Engineer: The target is TsaB from Bacillota, the dimerization subunit of the tRNA threonylcarbamoyltransferase complex: MKVLGIDTSTKTMSIAVIEDSKILCEINFFSNMDHSEKLIDNIKYLLESNNLKMDDIDLVGVAVGPGSFTGIRIGIATAKGLLEFLDIPVVPVSSLEILARNFSSSKTVAVAVDAKRDRVYGAIYYYSIKEVFLEEGLYDITDFSNNMKDKEDLILVGDMCDFFRESFQNTISYGMEGNLLNRASNLCFIALEEYKKGKSISHLNLEANYMSKSQAQIDFEKKNG

The starting design is a 63-residue minibinder: MFEKLSSFFGDEVIEAFKKMAEKYPPGTTIRITFVNKDNGIRITVELTKKKDGGIEPYLIEIS

This is the structural model for those sequences.
Amino acid sequence: MKVLGIDTSTKTMSIAVIEDSKILCEINFFSNMDHSEKLIDNIKYLLESNNLKMDDIDLVGVAVGPGSFTGIRIGIATAKGLLEFLDIPVVPVSSLEILARNFSSSKTVAVAVDAKRDRVYGAIYYYSIKEVFLEEGLYDITDFSNNMKDKEDLILVGDMCDFFRESFQNTISYGMEGNLLNRASNLCFIALEEYKKGKSISHLNLEANYMSKSQAQIDFEKKNG
Amino acid sequence: MFEKLSSFFGDEVIEAFKKMAEKYPPGTTIRITFVNKDNGIRITVELTKKKDGGIEPYLIEIS
């Protein structure tokens, strides 16, 4: 089963193709410029270098956030364009889970990405038993900090490591900067796992993750709650 | 280094990688991991776009 993964949710563009449990090819682009027009061509290069066409792909995984709003929209639009005349299922994948998979050898992986205003986009995964301890969401820093306490063999990853190091010191581990890449091969494996659970959609229903509500919507809910 | 890579990937694949890199500004790095599914050999190459427009390959890993 061949899976195409597209992650444009960070400054790094990552695309990959896997077959079952094996990576066939992964390409990561580290550039100072947004190159949205290049994504389709880069996917063509990825597939052609492996003697593949889009109709050879059985499943598409797409990173839907949190992350770069512009980048996420480009990835979604590209997937919709590639699949316009193809009946290939899609799995939307959390950018937090894609990052966490770089550290899946740890028992507990906490992901925290700065959401401003003393908040984080966060999740906590128990990879030793393939469970989610803390569902992905928008958390106050204090609440997220409390959820990290007293966890066995916890590693914290994301862009908040220096912040939490002040309070946690050496009581937890921290992900190295070189391993903070949202790799599209991780995305592919997550998408395949979700597909085997029956959790796929048509590309027509592919949308960005609404974890982050607009400020106006947040204010409305506070006023009425 | 491209001659070495061409013997492994084939000339057409290497030309495609060069064309892909041509479209990016200087300072861009493209990291390509390729796994031969028949023998499991994994190769990671990094292409750097230089100020003069040249593309410099760097072999990171064979495993």
């Amino acid at each position: 089963m061949k899976v195409l993964g597209i992650d444009t949710s960070t400054k790094t563009m990552s695309i990959a193709v896997i077959e079952d449990s094996k990576i066939l090819c992964e390409i990561n682009f580290f550039s100072n410029m947004d190159h949205s027009e290049k994504l389709i061509d880069n996917i063509k290069y990825l597939l052609e270098s492996n003697n593949l066409k889009m109709d050879d792909i059985d499943l598409v995984g797409v990173a839907v956030g949190p992350g770069s709003f512009t980048g996420i929209r480009i990835g979604i639009a590209t997937a919709k364009g590639l699949l316009e005349f193809l009946d290939i299922p899609v799995v939307p994948v959390s950018s937090l889970e894609i990052l966490a998979r770089n550290f899946s050898s740890s028992k507990t992986v906490a992901v925290a990405v700065d959401a401003k205003r003393d908040r984080v986009y966060g999740a906590i995964y128990y990879y030793s038993i393939k469970e989610v301890f803390l569902e992905e969401g928008l958390y106050d820093i204090t609440d997220f900090s409390n959820n990290m306490k007293d966890k066995e063999d916890l590693i914290l990853v994301g862009d908040m490591c220096d912040f939490f190091r002040e309070s946690f010191q050496n009581t937890i581990s921290y992900g190295m900067e070189g391993n903070l890449l949202n790799r599209a091969s991780n995305l592919c494996f997550i998408a395949l796992e979700e597909y085997k659970k029956g959790k796929s959609i048509s590309h027509l229903n592919l949308e960005a993750n609404y974890m982050s509500k607009s400020q106006a919507q947040i204010d409305f809910e506070k006023k009425n709650g | 280094m491209f001659e070495k890579l061409s013997s492994f990937f084939g000339d057409e694949v290497i030309e495609a990688f060069k064309k892909m890199a041509e479209k990016y500004p200087p300072g861009t790095t493209i990291r390509i991991t390729f796994v031969n599914k028949d023998n499991g050999i994994r190769i990671t190459v990094e292409l750097t776009k230089k100020k003069d427009g040249g593309i410099e390959p760097y072999l990171i890993e064979i495993s």

Where do they meet?

Analyst: The binder's first strand pairs with the target strand running from Leu24 to Phe30. Its second helix and the following loop lie against target Ile27 and Phe29 and a target helix bearing Lys38, Asn42, Tyr45 and Ser49. These structures and all the binding effects, however plausible, are predictions rather than measurements.

Engineer: The first trial is p.Phe17Glu + p.Lys23Phe. In the binder's helix, Phe17 grazes target Ser49, while Lys23 rests against target Lys38 and forms a salt bridge with Asp41. What happens?

Analyst: The pair is strongly disfavored by the calculation, and the binder cannot be placed reliably. Losing the salt bridge or putting a charge near a nonpolar surface could be responsible, but the effects cannot be separated.

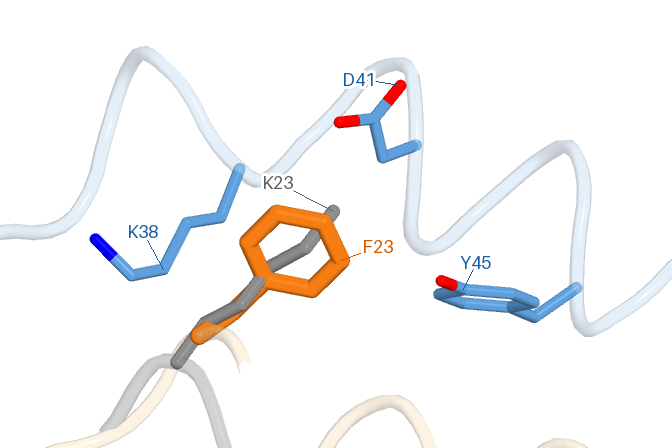
Binder p.Lys23Phe, laid onto the earlier pose, near target Lys38, Asp41 and Tyr45, with the old side chain gray, the new one orange and target residues blue. Throughout, dashed lines are the polar contacts of just the one model drawn; the text goes by what most predictions agree on, which may be fewer bonds.

Engineer: What about p.Lys19Leu? That helix lysine only brushes target Tyr45.

Analyst: The calculation disfavors it and gives no dependable pose. So faint an original contact does not explain the loss.

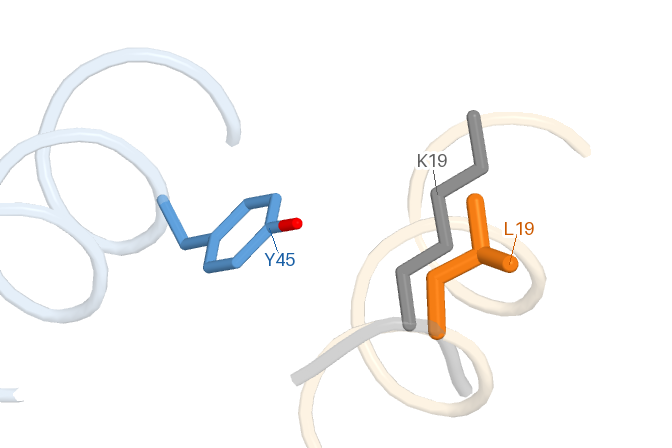
Binder p.Lys19Leu beside target Tyr45.

Engineer: And p.Lys19Val, at the same spot beside target Tyr45?

Analyst: It is disfavored too. Valine still grazes Tyr45, but binder Ala16 loses that ring and binder Phe34 loses target Asn50. With leucine also faring worse, this peripheral position may prefer a polar side chain.

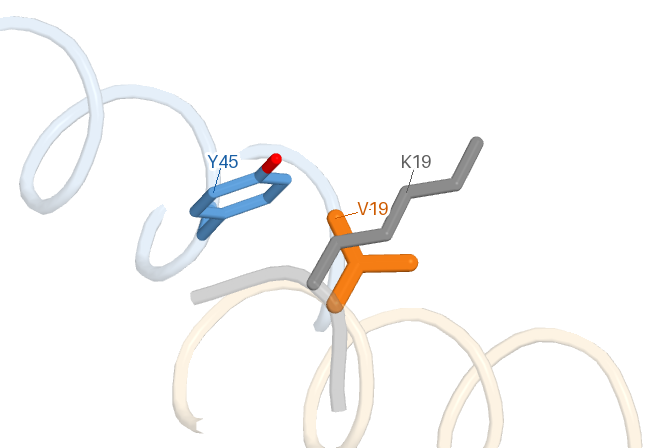
Binder p.Lys19Val beside target Tyr45.

Engineer: Next is p.Tyr24Val. This loop tyrosine lies against target Phe29, Ser31 and Lys38 and hydrogen-bonds to Asn42.

Analyst: The calculation disfavors the substitution, and the pose becomes uncertain. Valine is short and has no polar group, so it presumably cannot supply the bond to target Asn42.

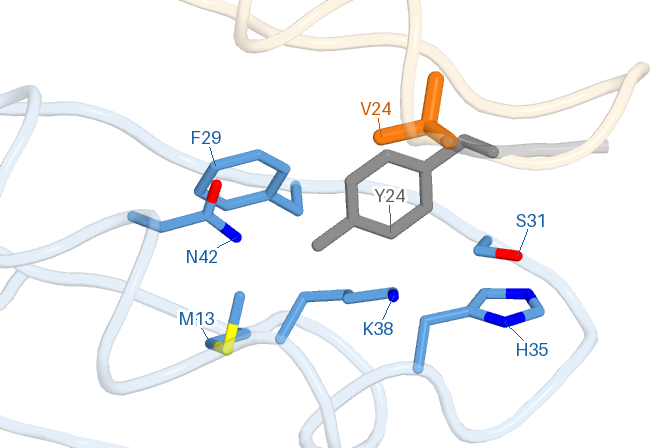
Binder p.Tyr24Val among target Phe29, Ser31, Lys38 and Asn42.

Engineer: How does p.Arg31Ala fare? Arg31, in the pairing strand, bonds backbone to backbone with target Asn28 and leans on Phe30.

Analyst: It is heavily disfavored, with no trustworthy placement. Alanine has the same backbone groups, so the likelier causes are lost side-chain cover for target Phe30 and alanine's weak preference for strands.

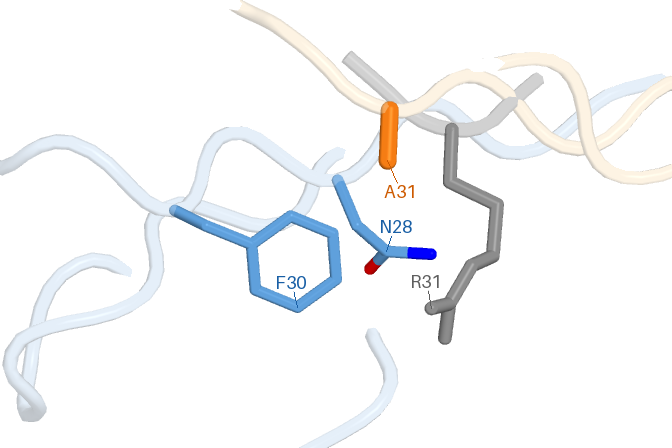
Binder p.Arg31Ala near target Asn28 and Phe30.

Engineer: Farther along that strand is p.Val35Leu. The valine contacts target Ile23 and shares a backbone hydrogen bond with Leu24.

Analyst: This is favored by the calculation and enters the working design. Leucine keeps the backbone bond and lies against target Lys22 and Leu24 instead of Ile23. Binder Lys19 settles onto target Tyr45, while binder Phe34 leaves Asn50. The longer side chain probably covers the nonpolar surface here better.

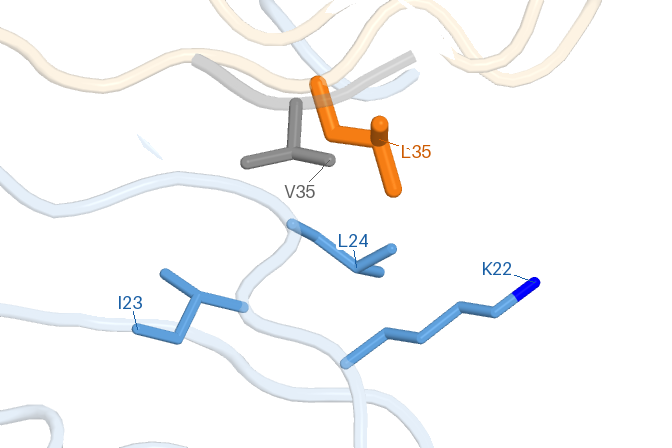
Binder p.Val35Leu near target Lys22, Ile23 and Leu24.

Engineer: Now p.Arg31Ile + p.Lys37Gln. Arg31 meets target Asn28 and Phe30; Lys37, in a loop, forms a salt bridge with target Glu19 and touches Leu24.

Analyst: The calculation is indifferent, so neither is kept. Ile31 preserves both contacts, and Gln37 stays on target Leu24 without the salt bridge. Unless opposing effects cancel, neither positive charge is essential, and position 31 may mainly need enough bulk to meet target Phe30.

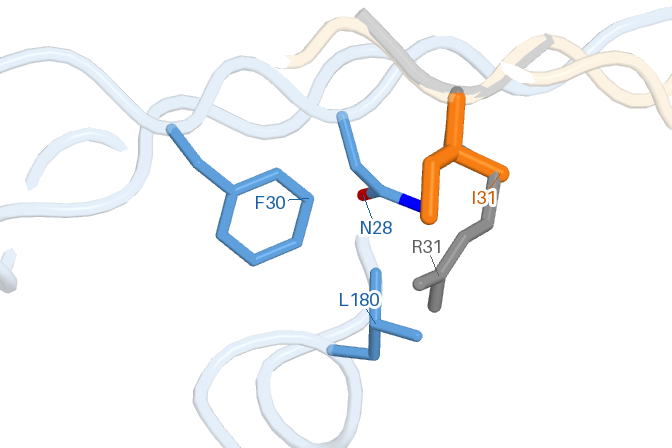
Binder p.Arg31Ile near target Asn28, Phe30 and Leu180.

Engineer: What of p.Tyr24Gln + p.Ile30Val? Both old residues contact target Phe29, and the tyrosine also reaches Ser31, Lys38 and Asn42.

Analyst: The calculation favors the pair, and both join the working design. Both still meet target Phe29, and Gln24 retains the Asn42 hydrogen bond while giving up Ser31 and Lys38. Binder Phe17 gains target Cys25, and binder Val13 eases off Ser49. Binder Lys23 trades its Lys38 packing and Asp41 salt bridge for a backbone hydrogen bond with target Lys38. Smaller side chains may let the helix reseat, though neither substitution can take the credit alone.

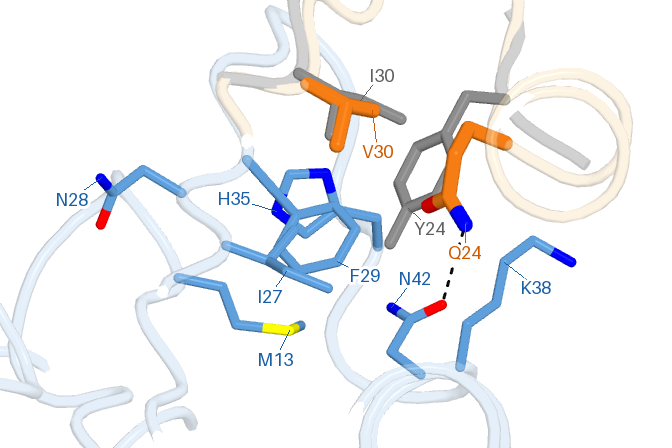
Binder p.Tyr24Gln + p.Ile30Val near target Ile27, Phe29, Lys38 and Asn42.

Engineer: Then comes p.Ile32Phe, where the strand's isoleucine sits against target Ile27.

Analyst: It is disfavored by a wide margin. Phenylalanine still meets Ile27, but binder Phe17 loses target Ser49 and binder Gln24 loses its bond to target Asn42. The ring probably crowds the interface and displaces the helix and loop.

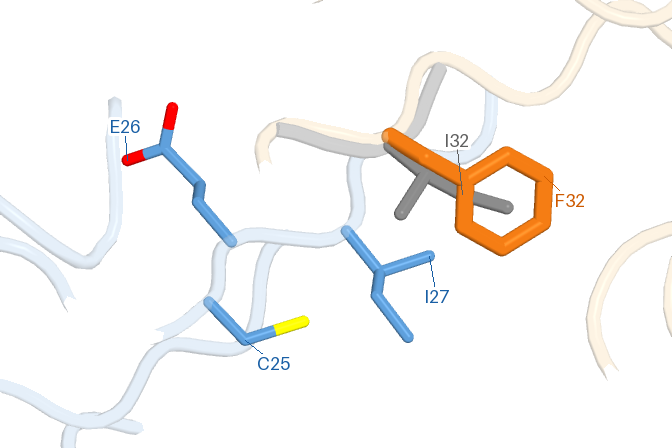
Binder p.Ile32Phe near target Cys25, Glu26 and Ile27.

Engineer: And p.Gly27Ala? The glycine opens the binder's strand and has only a glancing contact with target Phe30.

Analyst: The calculation disfavors it. The contact stays just as faint and offers no explanation. Perhaps the turn into the strand needs a backbone shape that glycine adopts more easily.

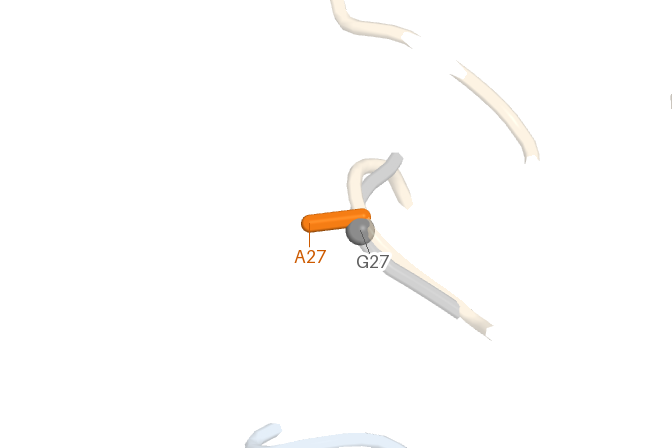
Binder p.Gly27Ala, with no target residue close enough to be drawn.

Engineer: Back in the helix, p.Val13Phe replaces a residue that now just skims target Ser49.

Analyst: That substitution is disfavored. The ring only grazes target Tyr45 and Ser49. Binder Phe17 shifts from target Cys25 and Ser49 to Tyr45, and binder Ile32 gains Cys25 and Tyr45, but binder Met20 loses target Ile27. The bulk seems to rearrange the central packing for the worse.

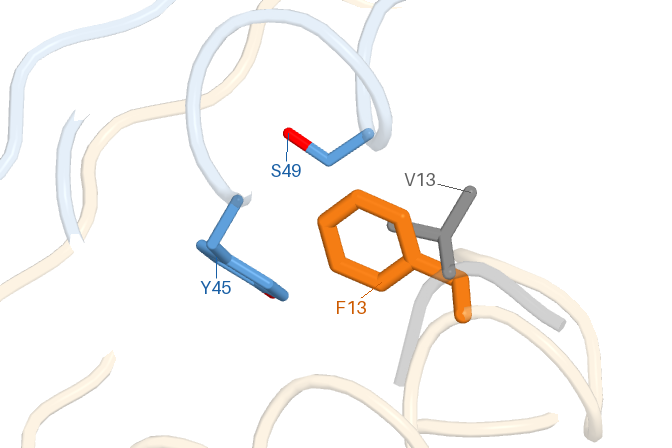
Binder p.Val13Phe near target Tyr45 and Ser49.

Engineer: What does p.Gln24Glu do? The glutamine touches target Phe29 and hydrogen-bonds to Asn42.

Analyst: The calculation disfavors it. Glutamate keeps target Phe29 and gains a salt bridge with Lys38, but the Asn42 bond disappears. So do the hydrogen bonds from binder Thr28 to target Ser31 and from binder Arg42 to the backbone of target Ile23. Tyrosine and glutamine can both donate a hydrogen bond, unlike valine or charged glutamate, which suggests this position wants a donor.

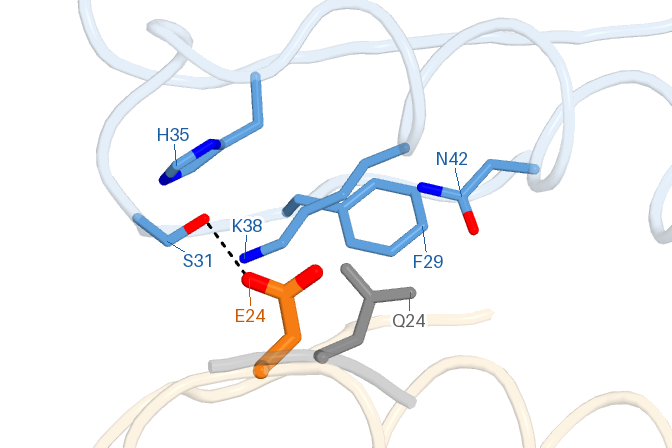
Binder p.Gln24Glu among target Phe29, Ser31, Lys38 and Asn42.

Engineer: Consider two loop substitutions, p.Pro25Ser + p.Lys37Glu. The proline rests on target Met33, and the lysine meets target Glu19 and Leu24.

Analyst: Together they are disfavored. Ser25 keeps target Met33. Glu37 keeps target Leu24 and forms a salt bridge with Lys22, but sits near the like charge of Glu19. Repulsion there or a loop loosened by losing proline could account for the result.

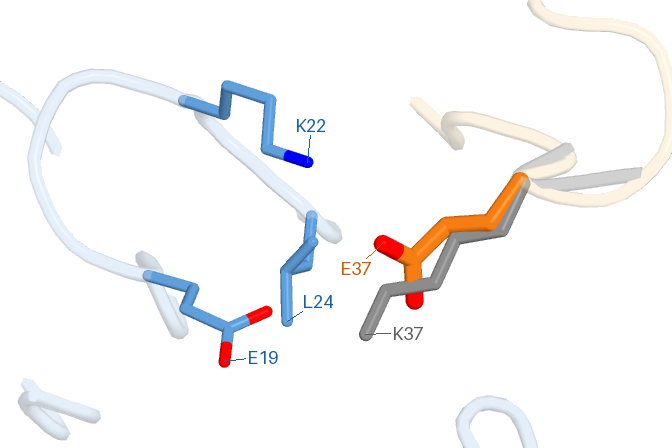
Binder p.Lys37Glu near target Glu19, Lys22 and Leu24.

Engineer: In the binder's second strand there is p.Arg42Gln. The arginine hydrogen-bonds to the backbone of target Ile23.

Analyst: It is neither favored nor disfavored, and arginine stays. Glutamine makes the same bond, so a neutral donor appears to suffice.

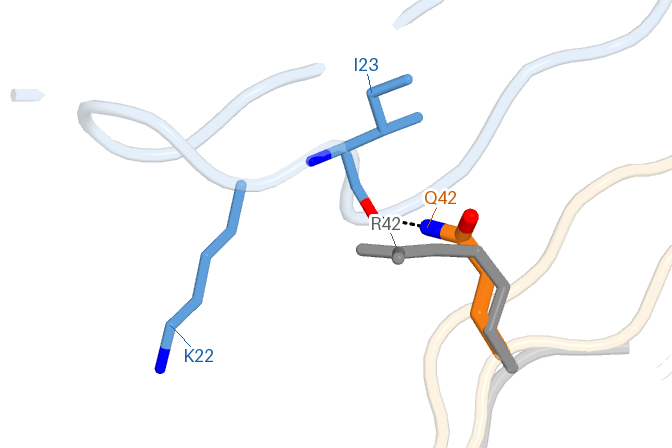
Binder p.Arg42Gln near target Lys22 and Ile23.

Engineer: How about p.Met20Phe? From the helix, methionine contacts target Ile27, Phe29 and Tyr45.

Analyst: This is disfavored by the calculation. The ring holds those contacts and adds target Asn42, but binder Phe17 loses target Cys25 and Ser49. Flexible methionine likely fits where a rigid ring pushes its neighbor away.

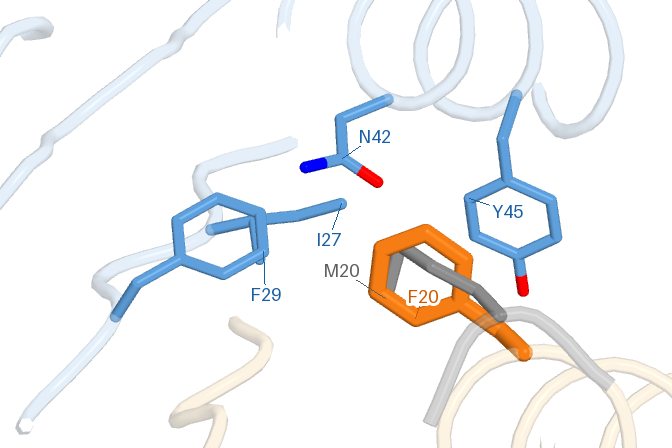
Binder p.Met20Phe among target Ile27, Phe29, Asn42 and Tyr45.

Engineer: Next is p.Arg31Tyr + p.Arg42Glu. The first arginine meets target Asn28 and Phe30, and the second bonds to the backbone of target Ile23.

Analyst: The calculation disfavors the combination. Tyr31 keeps both contacts, but binder Thr29 loses its packing against target Phe30, and Glu42 drops the hydrogen bond, hardly reaching target Ile23. Glutamate's inability to donate that bond and crowding by tyrosine are both plausible causes.

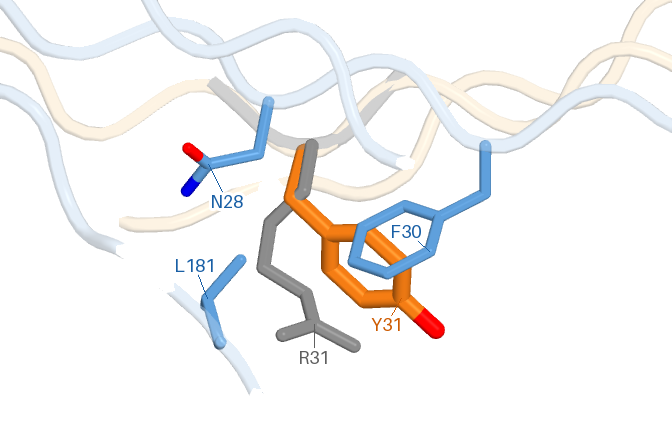
Binder p.Arg31Tyr near target Asn28, Phe30 and Leu181.

Engineer: And p.Ala16Leu? In the working design, this helix alanine scarcely reaches target Tyr45.

Analyst: Leucine is favored by the calculation and is carried forward. It lies against target Tyr45, Glu48 and Ser49, with no contact reported lost elsewhere. It probably fills space that alanine leaves open, while still suiting a helix.

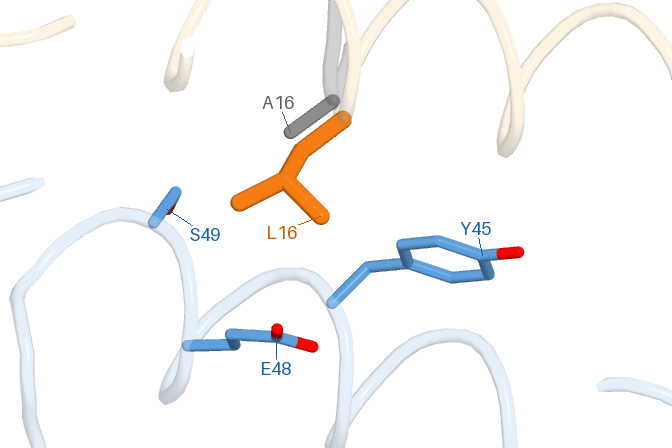
Binder p.Ala16Leu against target Tyr45, Glu48 and Ser49.

Engineer: What about p.Lys19Glu, now that the lysine rests against target Tyr45?

Analyst: The calculation sees no real difference, so lysine remains. Glutamate keeps the contact and adds a hydrogen bond to Tyr45, and binder Val13 regains target Ser49. Given the leucine and valine results in the starting design, polarity here seems to matter more than the sign of the charge.

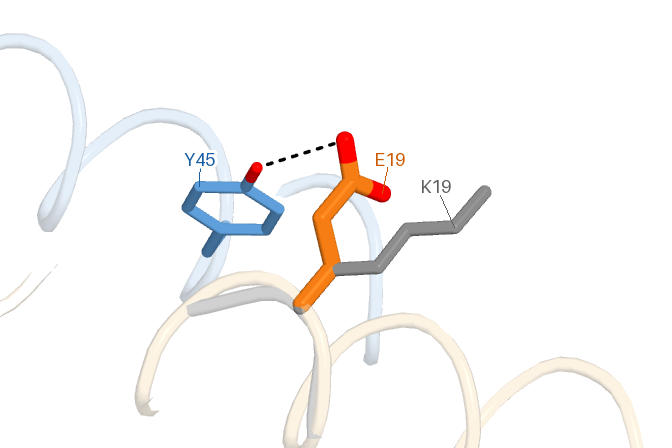
Binder p.Lys19Glu beside target Tyr45.

Engineer: Which design comes out best overall?

Analyst: The one carrying p.Ala16Leu + p.Tyr24Gln + p.Ile30Val + p.Val35Leu. The calculation strongly favors it over the start and models its interface with confidence.

Its sequence is: MFEKLSSFFGDEVIELFKKMAEKQPPGTTVRITFLNKDNGIRITVELTKKKDGGIEPYLIEIS

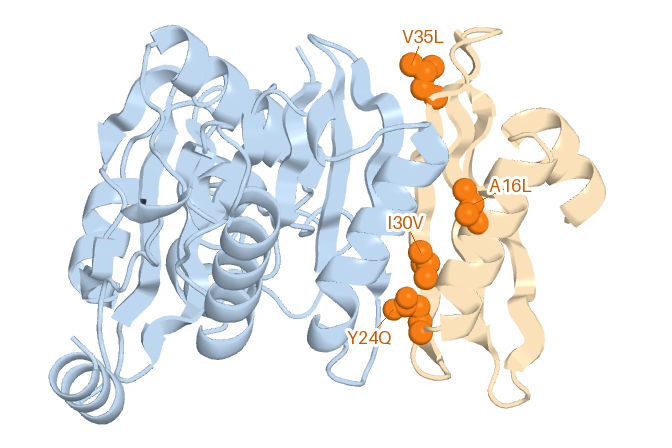
The final complex, with the target pale blue, the binder pale orange and the side chains that differ from the start as orange spheres.

Engineer: So what does this target want from a binder?

Analyst: The predictions favor a strand whose residues 29, 31, 33 and 35 pair with the backbone of target Phe30, Asn28, Glu26 and Leu24. Beside it, they favor a closely fitted nonpolar core: binder Phe17, Met20, Val30, Ile32 and Phe34 covering target Cys25, Ile27, Phe29, Tyr45 and Ser49. Leucine at binder positions 16 and 35 extends that cover at the edges.

Binder position 31 appears to need a substantial side chain over target Phe30, such as arginine or isoleucine. Hydrogen-bond donors are preferred at binder position 24, facing target Asn42, and seemingly at 42, facing the backbone of target Ile23. Binder position 19 does best polar, and 27 as glycine.

The predictions argue against aromatic rings at binder positions 13, 20 and 32, alanine at 31, and valine or glutamate at 24. Glutamate at 17, 37 or 42 is suspect, though each appears only alongside another substitution. A new contact or salt bridge tends not to improve predicted binding when it costs the packing and hydrogen bonds already in place.